# Fitting a nanobody to a nonpolar patch with an acidic rim

How can one binder cover exposed hydrophobic side chains while satisfying the carboxylates next to them? This site on an M67 family metallopeptidase from Acidimicrobiales posed that problem. The target's helical Phe69 and Leu70 and its loop residues Leu109, Leu110 and Trp113 offered nonpolar surface, while its Glu67, Asp73, Asp77 and Asp82 needed water or polar partners. All structures and outcomes described here were computed, and none was measured.

Target sequence: MLHLDPAARDLLVAHALGGYPDEACGLLGGRVLEGLDPDGLPRATVEAFVPTRNHDASSRTYTIGPEGFLAADRQLDPLGLDQVGVAHSHTHSEAWPSETDVDKADNPLLEGWHYVIVSLRDPSPVLRSFLLAGRRVREEEVVLGRSGA

Starting nanobody: QVQLVESGGSLVQPGGSLRLSCAASGRTISKYLMGWFRQAPGKEREFVAAIDHSGDSTNYADSAKGRFTLSRDNTKNTVYLQMNSLKPDDTAVYYCAAIFSFDIVVPAEYYAYWGQGTQVTVSS

Folding the sequences together gives this model.
Amino acid sequence: MLHLDPAARDLLVAHALGGYPDEACGLLGGRVLEGLDPDGLPRATVEAFVPTRNHDASSRTYTIGPEGFLAADRQLDPLGLDQVGVAHSHTHSEAWPSETDVDKADNPLLEGWHYVIVSLRDPSPVLRSFLLAGRRVREEEVVLGRSGA
Amino acid sequence: QVQLVESGGSLVQPGGSLRLSCAASGRTISKYLMGWFRQAPGKEREFVAAIDHSGDSTNYADSAKGRFTLSRDNTKNTVYLQMNSLKPDDTAVYYCAAIFSFDIVVPAEYYAYWGQGTQVTVSS
Repeated sequence: MLHLDPAARDLLVAHALGGYPDEACGLLGGRVLEGLDPDGLPRATVEAFVPTRNHDASSRTYTIGPEGFLAADRQLDPLGLDQVGVAHSHTHSEAWPSETDVDKADNPLLEGWHYVIVSLRDPSPVLRSFLLAGRRVREEEVVLGRSGA
Repeated sequence: QVQLVESGGSLVQPGGSLRLSCAASGRTISKYLMGWFRQAPGKEREFVAAIDHSGDSTNYADSAKGRFTLSRDNTKNTVYLQMNSLKPDDTAVYYCAAIFSFDIVVPAEYYAYWGQGTQVTVSS
């Protein structure tokens, strides 16, 4: 279950629209919450979105470079927030992880990460969130709400 | 907050050896790329060596290759730089640095966390 701050959502969607027709990407800042949701999934907040450059410059793939990770640490550390996941856009497909997305998530460094996808295929952007541990796609509930207060 | 503290810098004779340590606190470094850089007076900071999060991949500057060995102990939250066959040109302040990165080759300006440095002097 992902508790997504509306301001972070808005910034993410704006960044996704600004990257069209290329995939946009960025890092999710928040907190890992104790316990599991009713479906047995990890719980987290997303209180910040850190826009990053897509080094692939591609409508089909994305890569975050070291400058993006540096920017996230510099923005999130003063706020006491952790990197809890990644977001990227799909410019021409639904908000569902591709085989490439699942392959990239199969990395021990990314254990416990939440994967937010914003689809720009339809006139209104569609946002969904996933857990990809063990190469298994599990969609999680996204709860929009005010973070921290 | 990650804090990095270097130690082991000393005055040594040419041909001597030193072991530098970098102890991290505040956060585990088990997911971090760890690097060593050095800066001699009046020169730009230069890359020495980097080791990936697991210790399986290392990268060395040409000036360090064959003489320096970088290792890590994630259970002690520490990285080590063993420096052998030291030369006067190795005289510098040595800095430990950390970044979350999938690439082992990362320019110095992208490292997020830096130690205060430890002085190595190789006296002729």

Numbering is sequential along each chain and follows no antibody scheme. Every replacement was made in the binder, and each step was compared with the running best, initially the starting nanobody.

## CDR3 and the hydrophobic patch

In step 1, the binder bearing Ile99→Phe/Phe100→Ile was predicted to engage the target far less tightly than the running best. Ile99 had rested against the target's Phe69 and Leu70, and Phe100 against its Phe69, Leu109 and Trp113. After the swap, the binder could not be placed reliably. Composition was unchanged, suggesting that the location of ring and branched chain mattered more than total hydrophobicity.

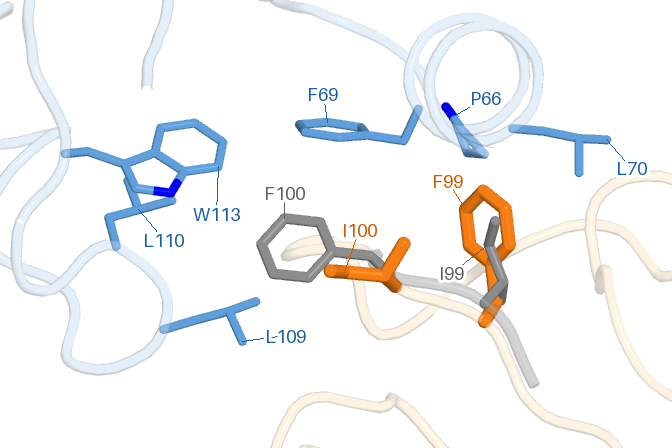
Ile99→Phe/Phe100→Ile near target Phe69, Leu70, Leu109 and Trp113, with old side chains gray, new ones orange and target residues blue. The close-ups each come from a single predicted structure, whose polar contacts are dashed; some don't hold up in repeat predictions, and the text doesn't count them.

In step 2, the Phe100→Tyr/Phe102→Val/Tyr111→Leu variant was modelled as a much weaker binder. Phe102 had covered the target's Phe69, Leu109 and Leu110, whereas Tyr111 only grazed its Leu70. No dependable complex emerged. Adding a hydroxyl to a greasy patch and shrinking the neighboring side chain could both have been costly.

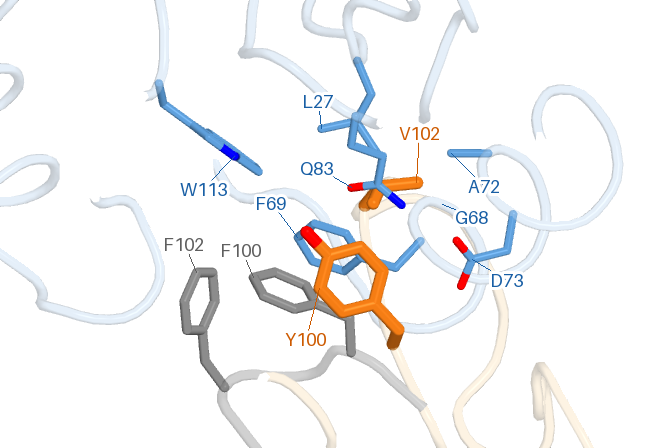
Phe100→Tyr/Phe102→Val, overlaid on the earlier pose, near target Phe69, Asp73, Gln83 and Trp113.

## The acidic rim and the helix

The predicted binding call for step 3, Arg27→Ile/Tyr113→Phe, was a large loss. Arg27 in CDR1 had formed salt bridges with the target's Asp77 and Asp82, and Tyr113 in CDR3 had hydrogen-bonded to that same Asp77. The variant's position was uncertain, but neither new side chain could have offered a carboxylate such partnership.

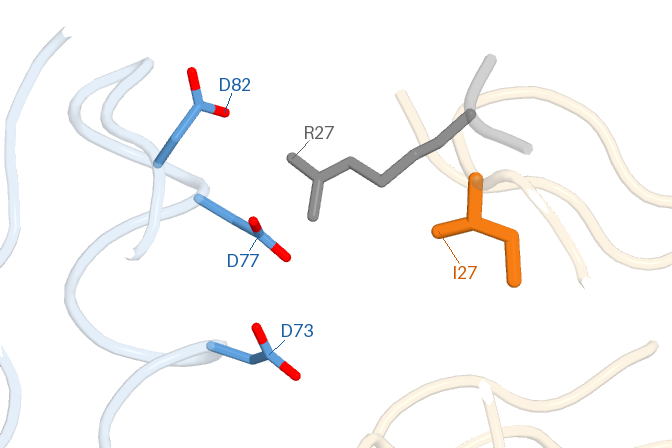
Arg27→Ile, overlaid on the earlier pose, with target Asp73, Asp77 and Asp82.

As a result of Tyr110→Glu/Ala112→Tyr in step 4, much predicted affinity was lost. In CDR3, Tyr110 had lain against the target's Pro66 and Glu67, and Ala112 against its Asp73. With no trustworthy arrangement to inspect, repulsion from Glu67 and crowding at Asp73 remained conjectures.

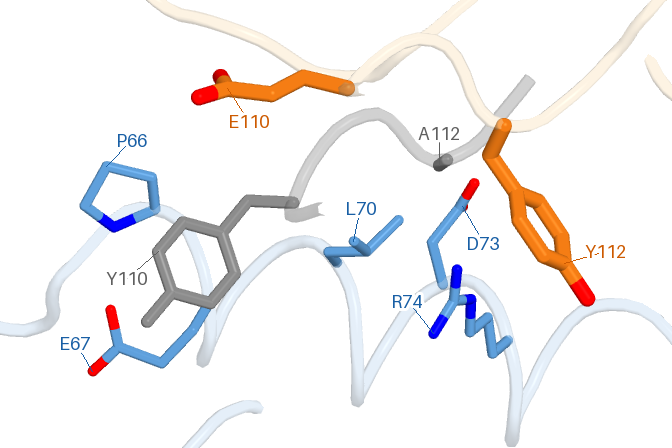
Tyr110→Glu/Ala112→Tyr beside target Pro66, Glu67, Leu70 and Asp73.

## The target loop and the adjoining helix

In step 5, the His53→Tyr/Phe102→Met variant performed better in the predictions and became the running best. In CDR2, Tyr53 kept histidine's contact with target Leu109 and also reached its Pro108. Flexible, nonpolar Met102 retained phenylalanine's partners, although binder Ile99 lost touch with target Phe69. Wider loop coverage may have helped, but neither replacement was tested alone.

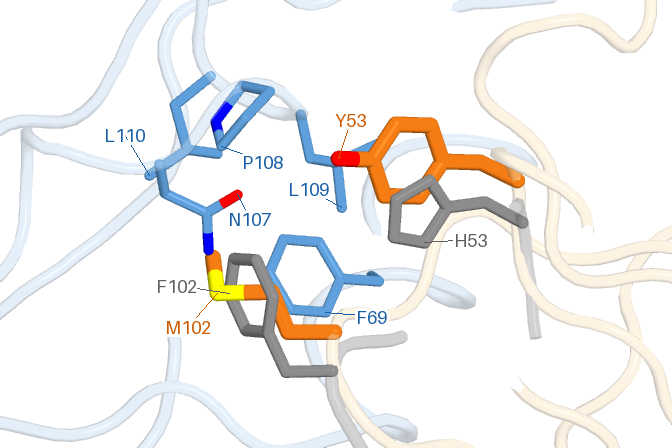
His53→Tyr/Phe102→Met with target Phe69, Pro108, Leu109 and Leu110.

The bottom line on step 6, Tyr53→Trp/Phe100→Tyr/Tyr110→Phe, was far poorer predicted binding. Trp53 kept the same loop partners, while position 100 gave up a contact with target Leu110, and position 110 one with target Leu70. These modest changes hardly explained so large a drop, though burying the Tyr100 hydroxyl may have contributed.

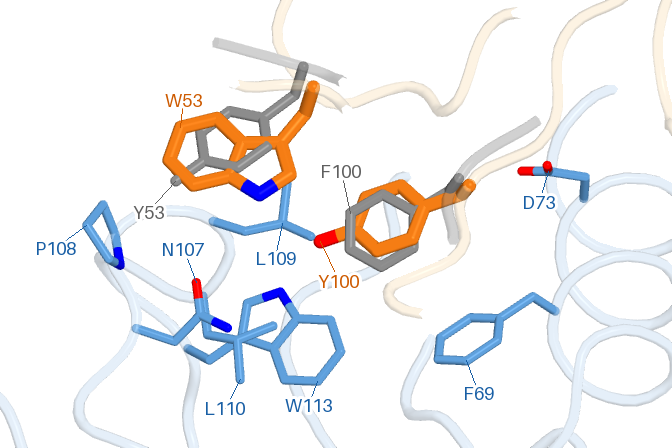
Tyr53→Trp/Phe100→Tyr with target Phe69, Pro108, Leu109 and Trp113.

In step 7, the binder bearing Tyr53→Pro/Phe100→Arg/Ala112→Glu was expected to hold the target about as tightly as the running best, which stayed in place. Pro53 preserved the loop contacts, Arg100 left the hydrophobic patch for target Gln83, and Glu112 met target Leu70 and the like-charged Asp73. Binder Lys31 and Tyr113 lost some packing. New contacts may have compensated: binder Ser54 reached target Pro108, while Met102 touched target Ile64 and made a backbone hydrogen bond to its Asn107.

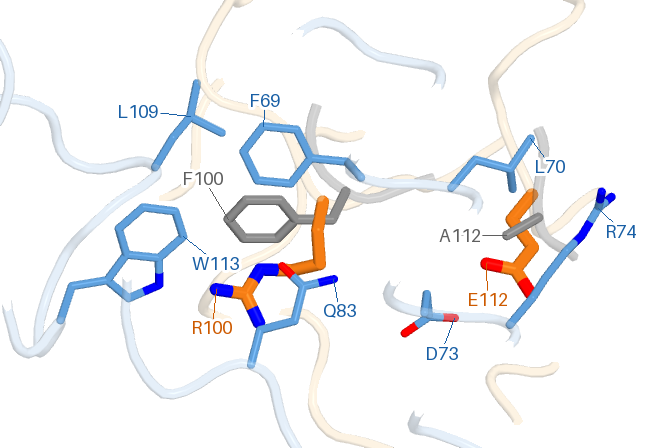
Phe100→Arg/Ala112→Glu among target Phe69, Leu70, Asp73 and Gln83.

In step 8, the Tyr53→Trp/Val106→Pro/Tyr110→Glu variant was computed to be a far weaker binder. Val106 had only brushed target Pro66, while the tyrosines had covered parts of the loop and helix. No convincing placement was found. Proline could have distorted CDR3, and glutamate again risked repulsion from target Glu67.

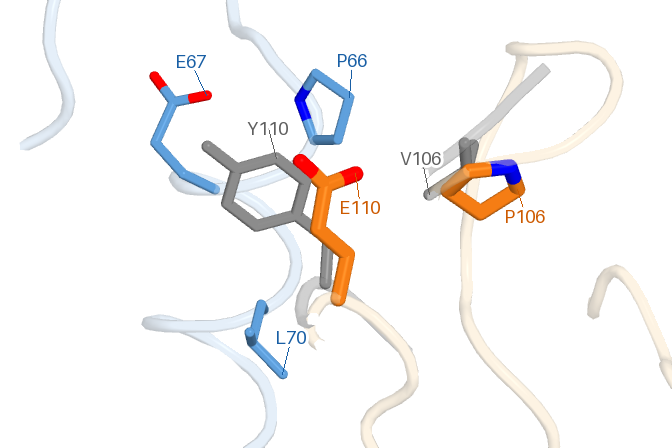
Val106→Pro/Tyr110→Glu near target Pro66, Glu67 and Leu70.

## CDR1, CDR2 and their CDR3 neighbors

The computed binding call for step 9, Lys31→Arg/Met102→Phe/Tyr110→Phe, was a gain, and all three were carried forward. Lys31 had hydrogen-bonded to the backbone of target Glu111. Arg31, with its broader guanidinium group, bonded to the backbone at both Leu109 and Glu111, a plausible but unisolated benefit. Phe102 kept methionine's partners, and Phe110 held target Pro66 and Glu67 but not Leu70.

Elsewhere, target Asp73 gained a salt bridge from binder Arg27 and a hydrogen bond from Tyr32. Target Asp77 traded its hydrogen bond with binder Tyr113 for one with the Val2 backbone.

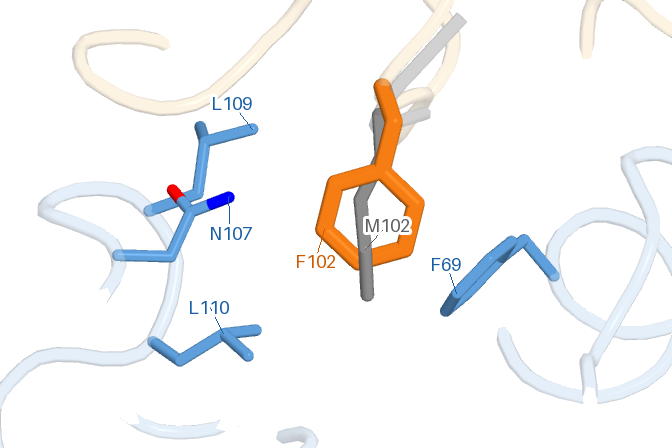
Met102→Phe with target Phe69, Asn107, Leu109 and Leu110.

With Tyr53→Trp/Phe110→Glu in step 10, predicted affinity fell sharply. The old rings had contacted the target's Pro108 and Leu109, and its Pro66 and Glu67, respectively. The new contacts could not be assigned reliably. Both replacements had appeared in earlier heavy losses, so extra bulk and negative charge each remained suspect.

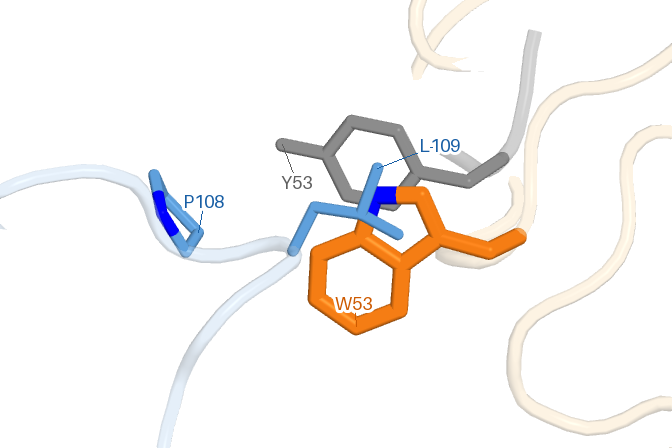
Tyr53→Trp beside target Pro108 and Leu109.

In step 11, the Tyr32→Ser/Phe102→Tyr variant performed far worse in the modelling than the running best. Short Ser32 lost tyrosine's hydrogen bond and packing with target Asp73, whereas Tyr102 kept its nonpolar partners. Binder Ile99 picked up target Leu70, but hydrogen bonds from binder Val2 to target Asp77 and from binder Tyr113 to target Asp73 vanished. A weakened polar network was a likely cause, although the added hydroxyl could have shared the blame.

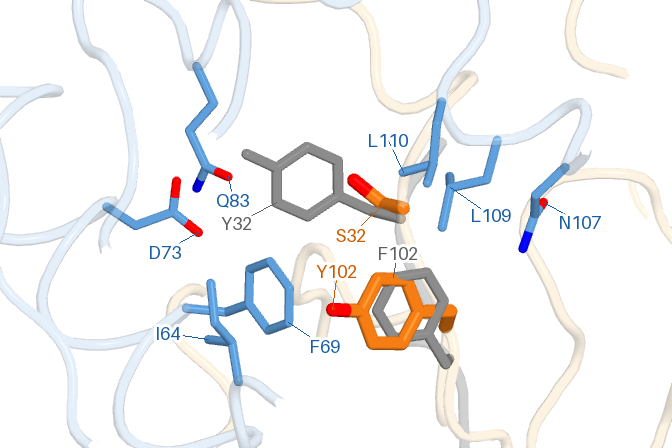
Tyr32→Ser/Phe102→Tyr with target Phe69, Asp73, Leu109 and Leu110.

Step 12, Ile29→Leu/Tyr53→His, came down to improved predicted binding and gave a new running best. Neither side chain at CDR1 position 29 touched the target consistently, and His53 kept target Leu109 while giving up Pro108. The contacts did not explain the gain.

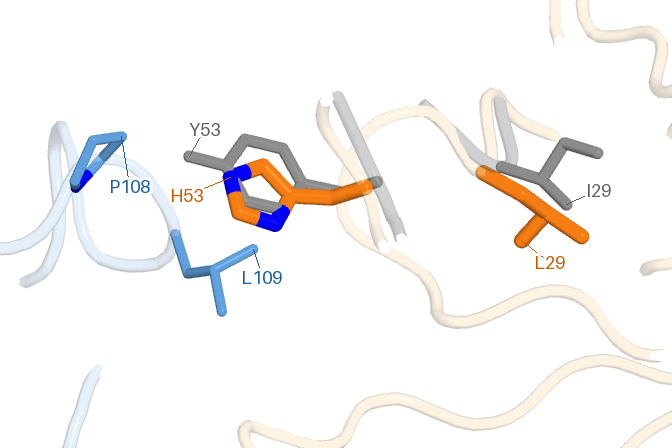
Ile29→Leu/Tyr53→His with target Pro108 and Leu109.

## CDR3 along the helix

In step 13, the binder bearing Phe110→Leu/Ala112→Gly was predicted to engage less tightly than the running best. The new leucine still met target Pro66 and Glu67, but Gly112 lost target Asp73 and merely skimmed Leu70. The binder's N-terminus also let go of target Asp77 and Pro78. New contacts from binder Ile99 to target Leu70 and from binder Tyr113 to target Asp77 apparently did not make up the difference.

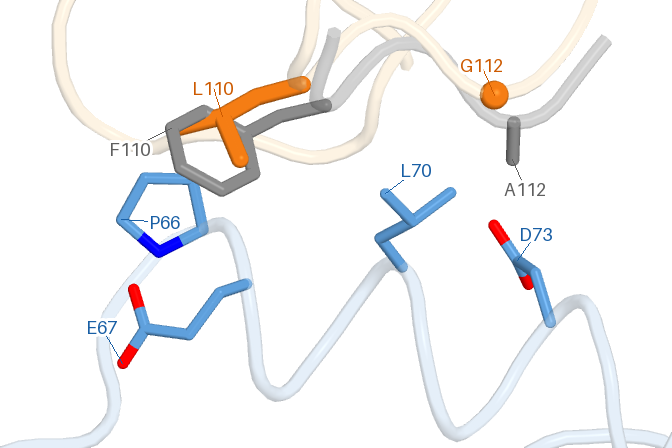
Phe110→Leu/Ala112→Gly along target Pro66, Glu67, Leu70 and Asp73.

In step 14, the Ile99→Val/Phe110→Gly variant was modelled as a roughly equivalent binder and was not kept. Position 99 lost its marginal contact with target Pro66. Gly110 gave up target Pro66 and Glu67 for a faint touch on Leu70, and binder Ala112 slipped off target Asp73. The ring at 110 thus seemed dispensable in this setting.

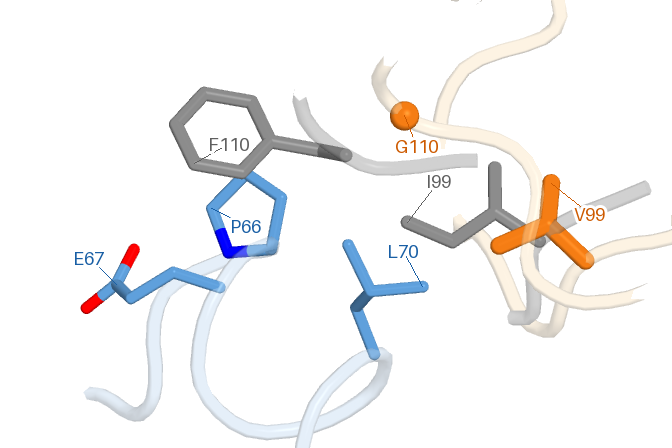
Ile99→Val/Phe110→Gly near target Pro66, Glu67 and Leu70.

The predicted call for step 15, Phe100→Trp/Phe110→Ser, was a large loss. Trp100 kept the target's Phe69 and Trp113 and added its Asp73, Gln83, Leu109 and Leu110. Ser110 left target Pro66 and Glu67, scarcely reaching Arg74. Binder Arg27 gained contacts, while Ala112 lost its own. Since glycine had been tolerated at 110, an oversized indole was the likelier culprit, despite its many partners.

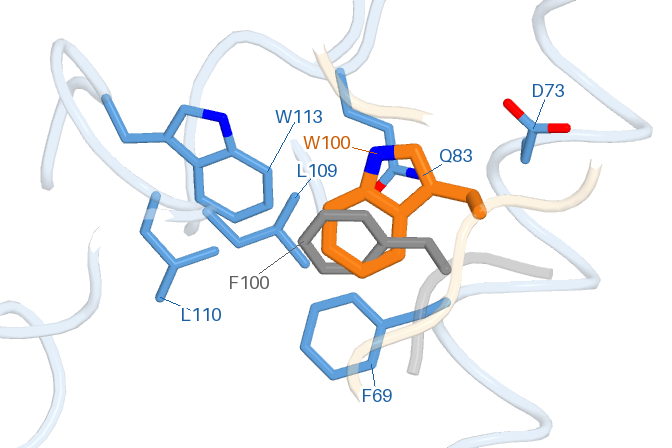
Phe100→Trp among target Phe69, Asp73, Gln83, Leu109, Leu110 and Trp113.

## The whole interface

The overall best design came from step 12 and was predicted to bind far better than the start. Its net changes were Ile29→Leu/Lys31→Arg/Tyr110→Phe, as positions 53 and 102 had reverted.

Final nanobody: QVQLVESGGSLVQPGGSLRLSCAASGRTLSRYLMGWFRQAPGKEREFVAAIDHSGDSTNYADSAKGRFTLSRDNTKNTVYLQMNSLKPDDTAVYYCAAIFSFDIVVPAEFYAYWGQGTQVTVSS

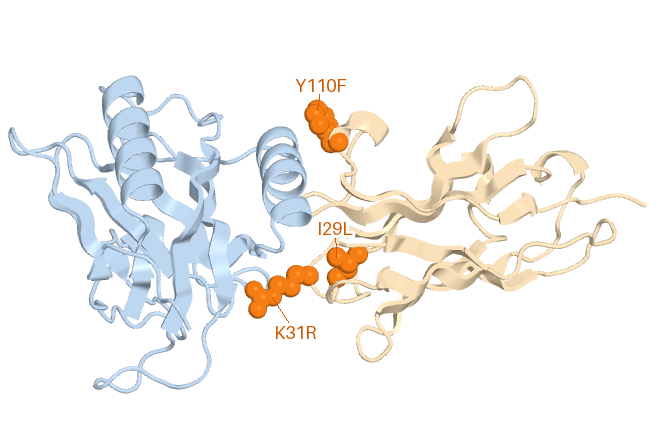
The final complex, with the target pale blue, the binder pale orange and side chains that differ from the start as orange spheres.

The predictions favored a nonpolar center: binder Phe100 against the target's Phe69 and Trp113, and phenylalanine or methionine at 102 against its Phe69, Leu109 and Leu110. Around it they favored positive charge and hydrogen-bond donors, with binder Arg27, Tyr32 and Tyr113 facing the aspartates and Arg31 holding the target loop's backbone. Histidine or tyrosine suited binder position 53, alanine suited 112, and phenylalanine served at 110 without appearing essential.

They disfavored variants that stripped the acidic rim of its polar partners, and those carrying Glu110, Trp53, valine or tyrosine at 102, or isoleucine, tyrosine or tryptophan at 100. Because replacements always came in groups, each of these preferences remains an inference.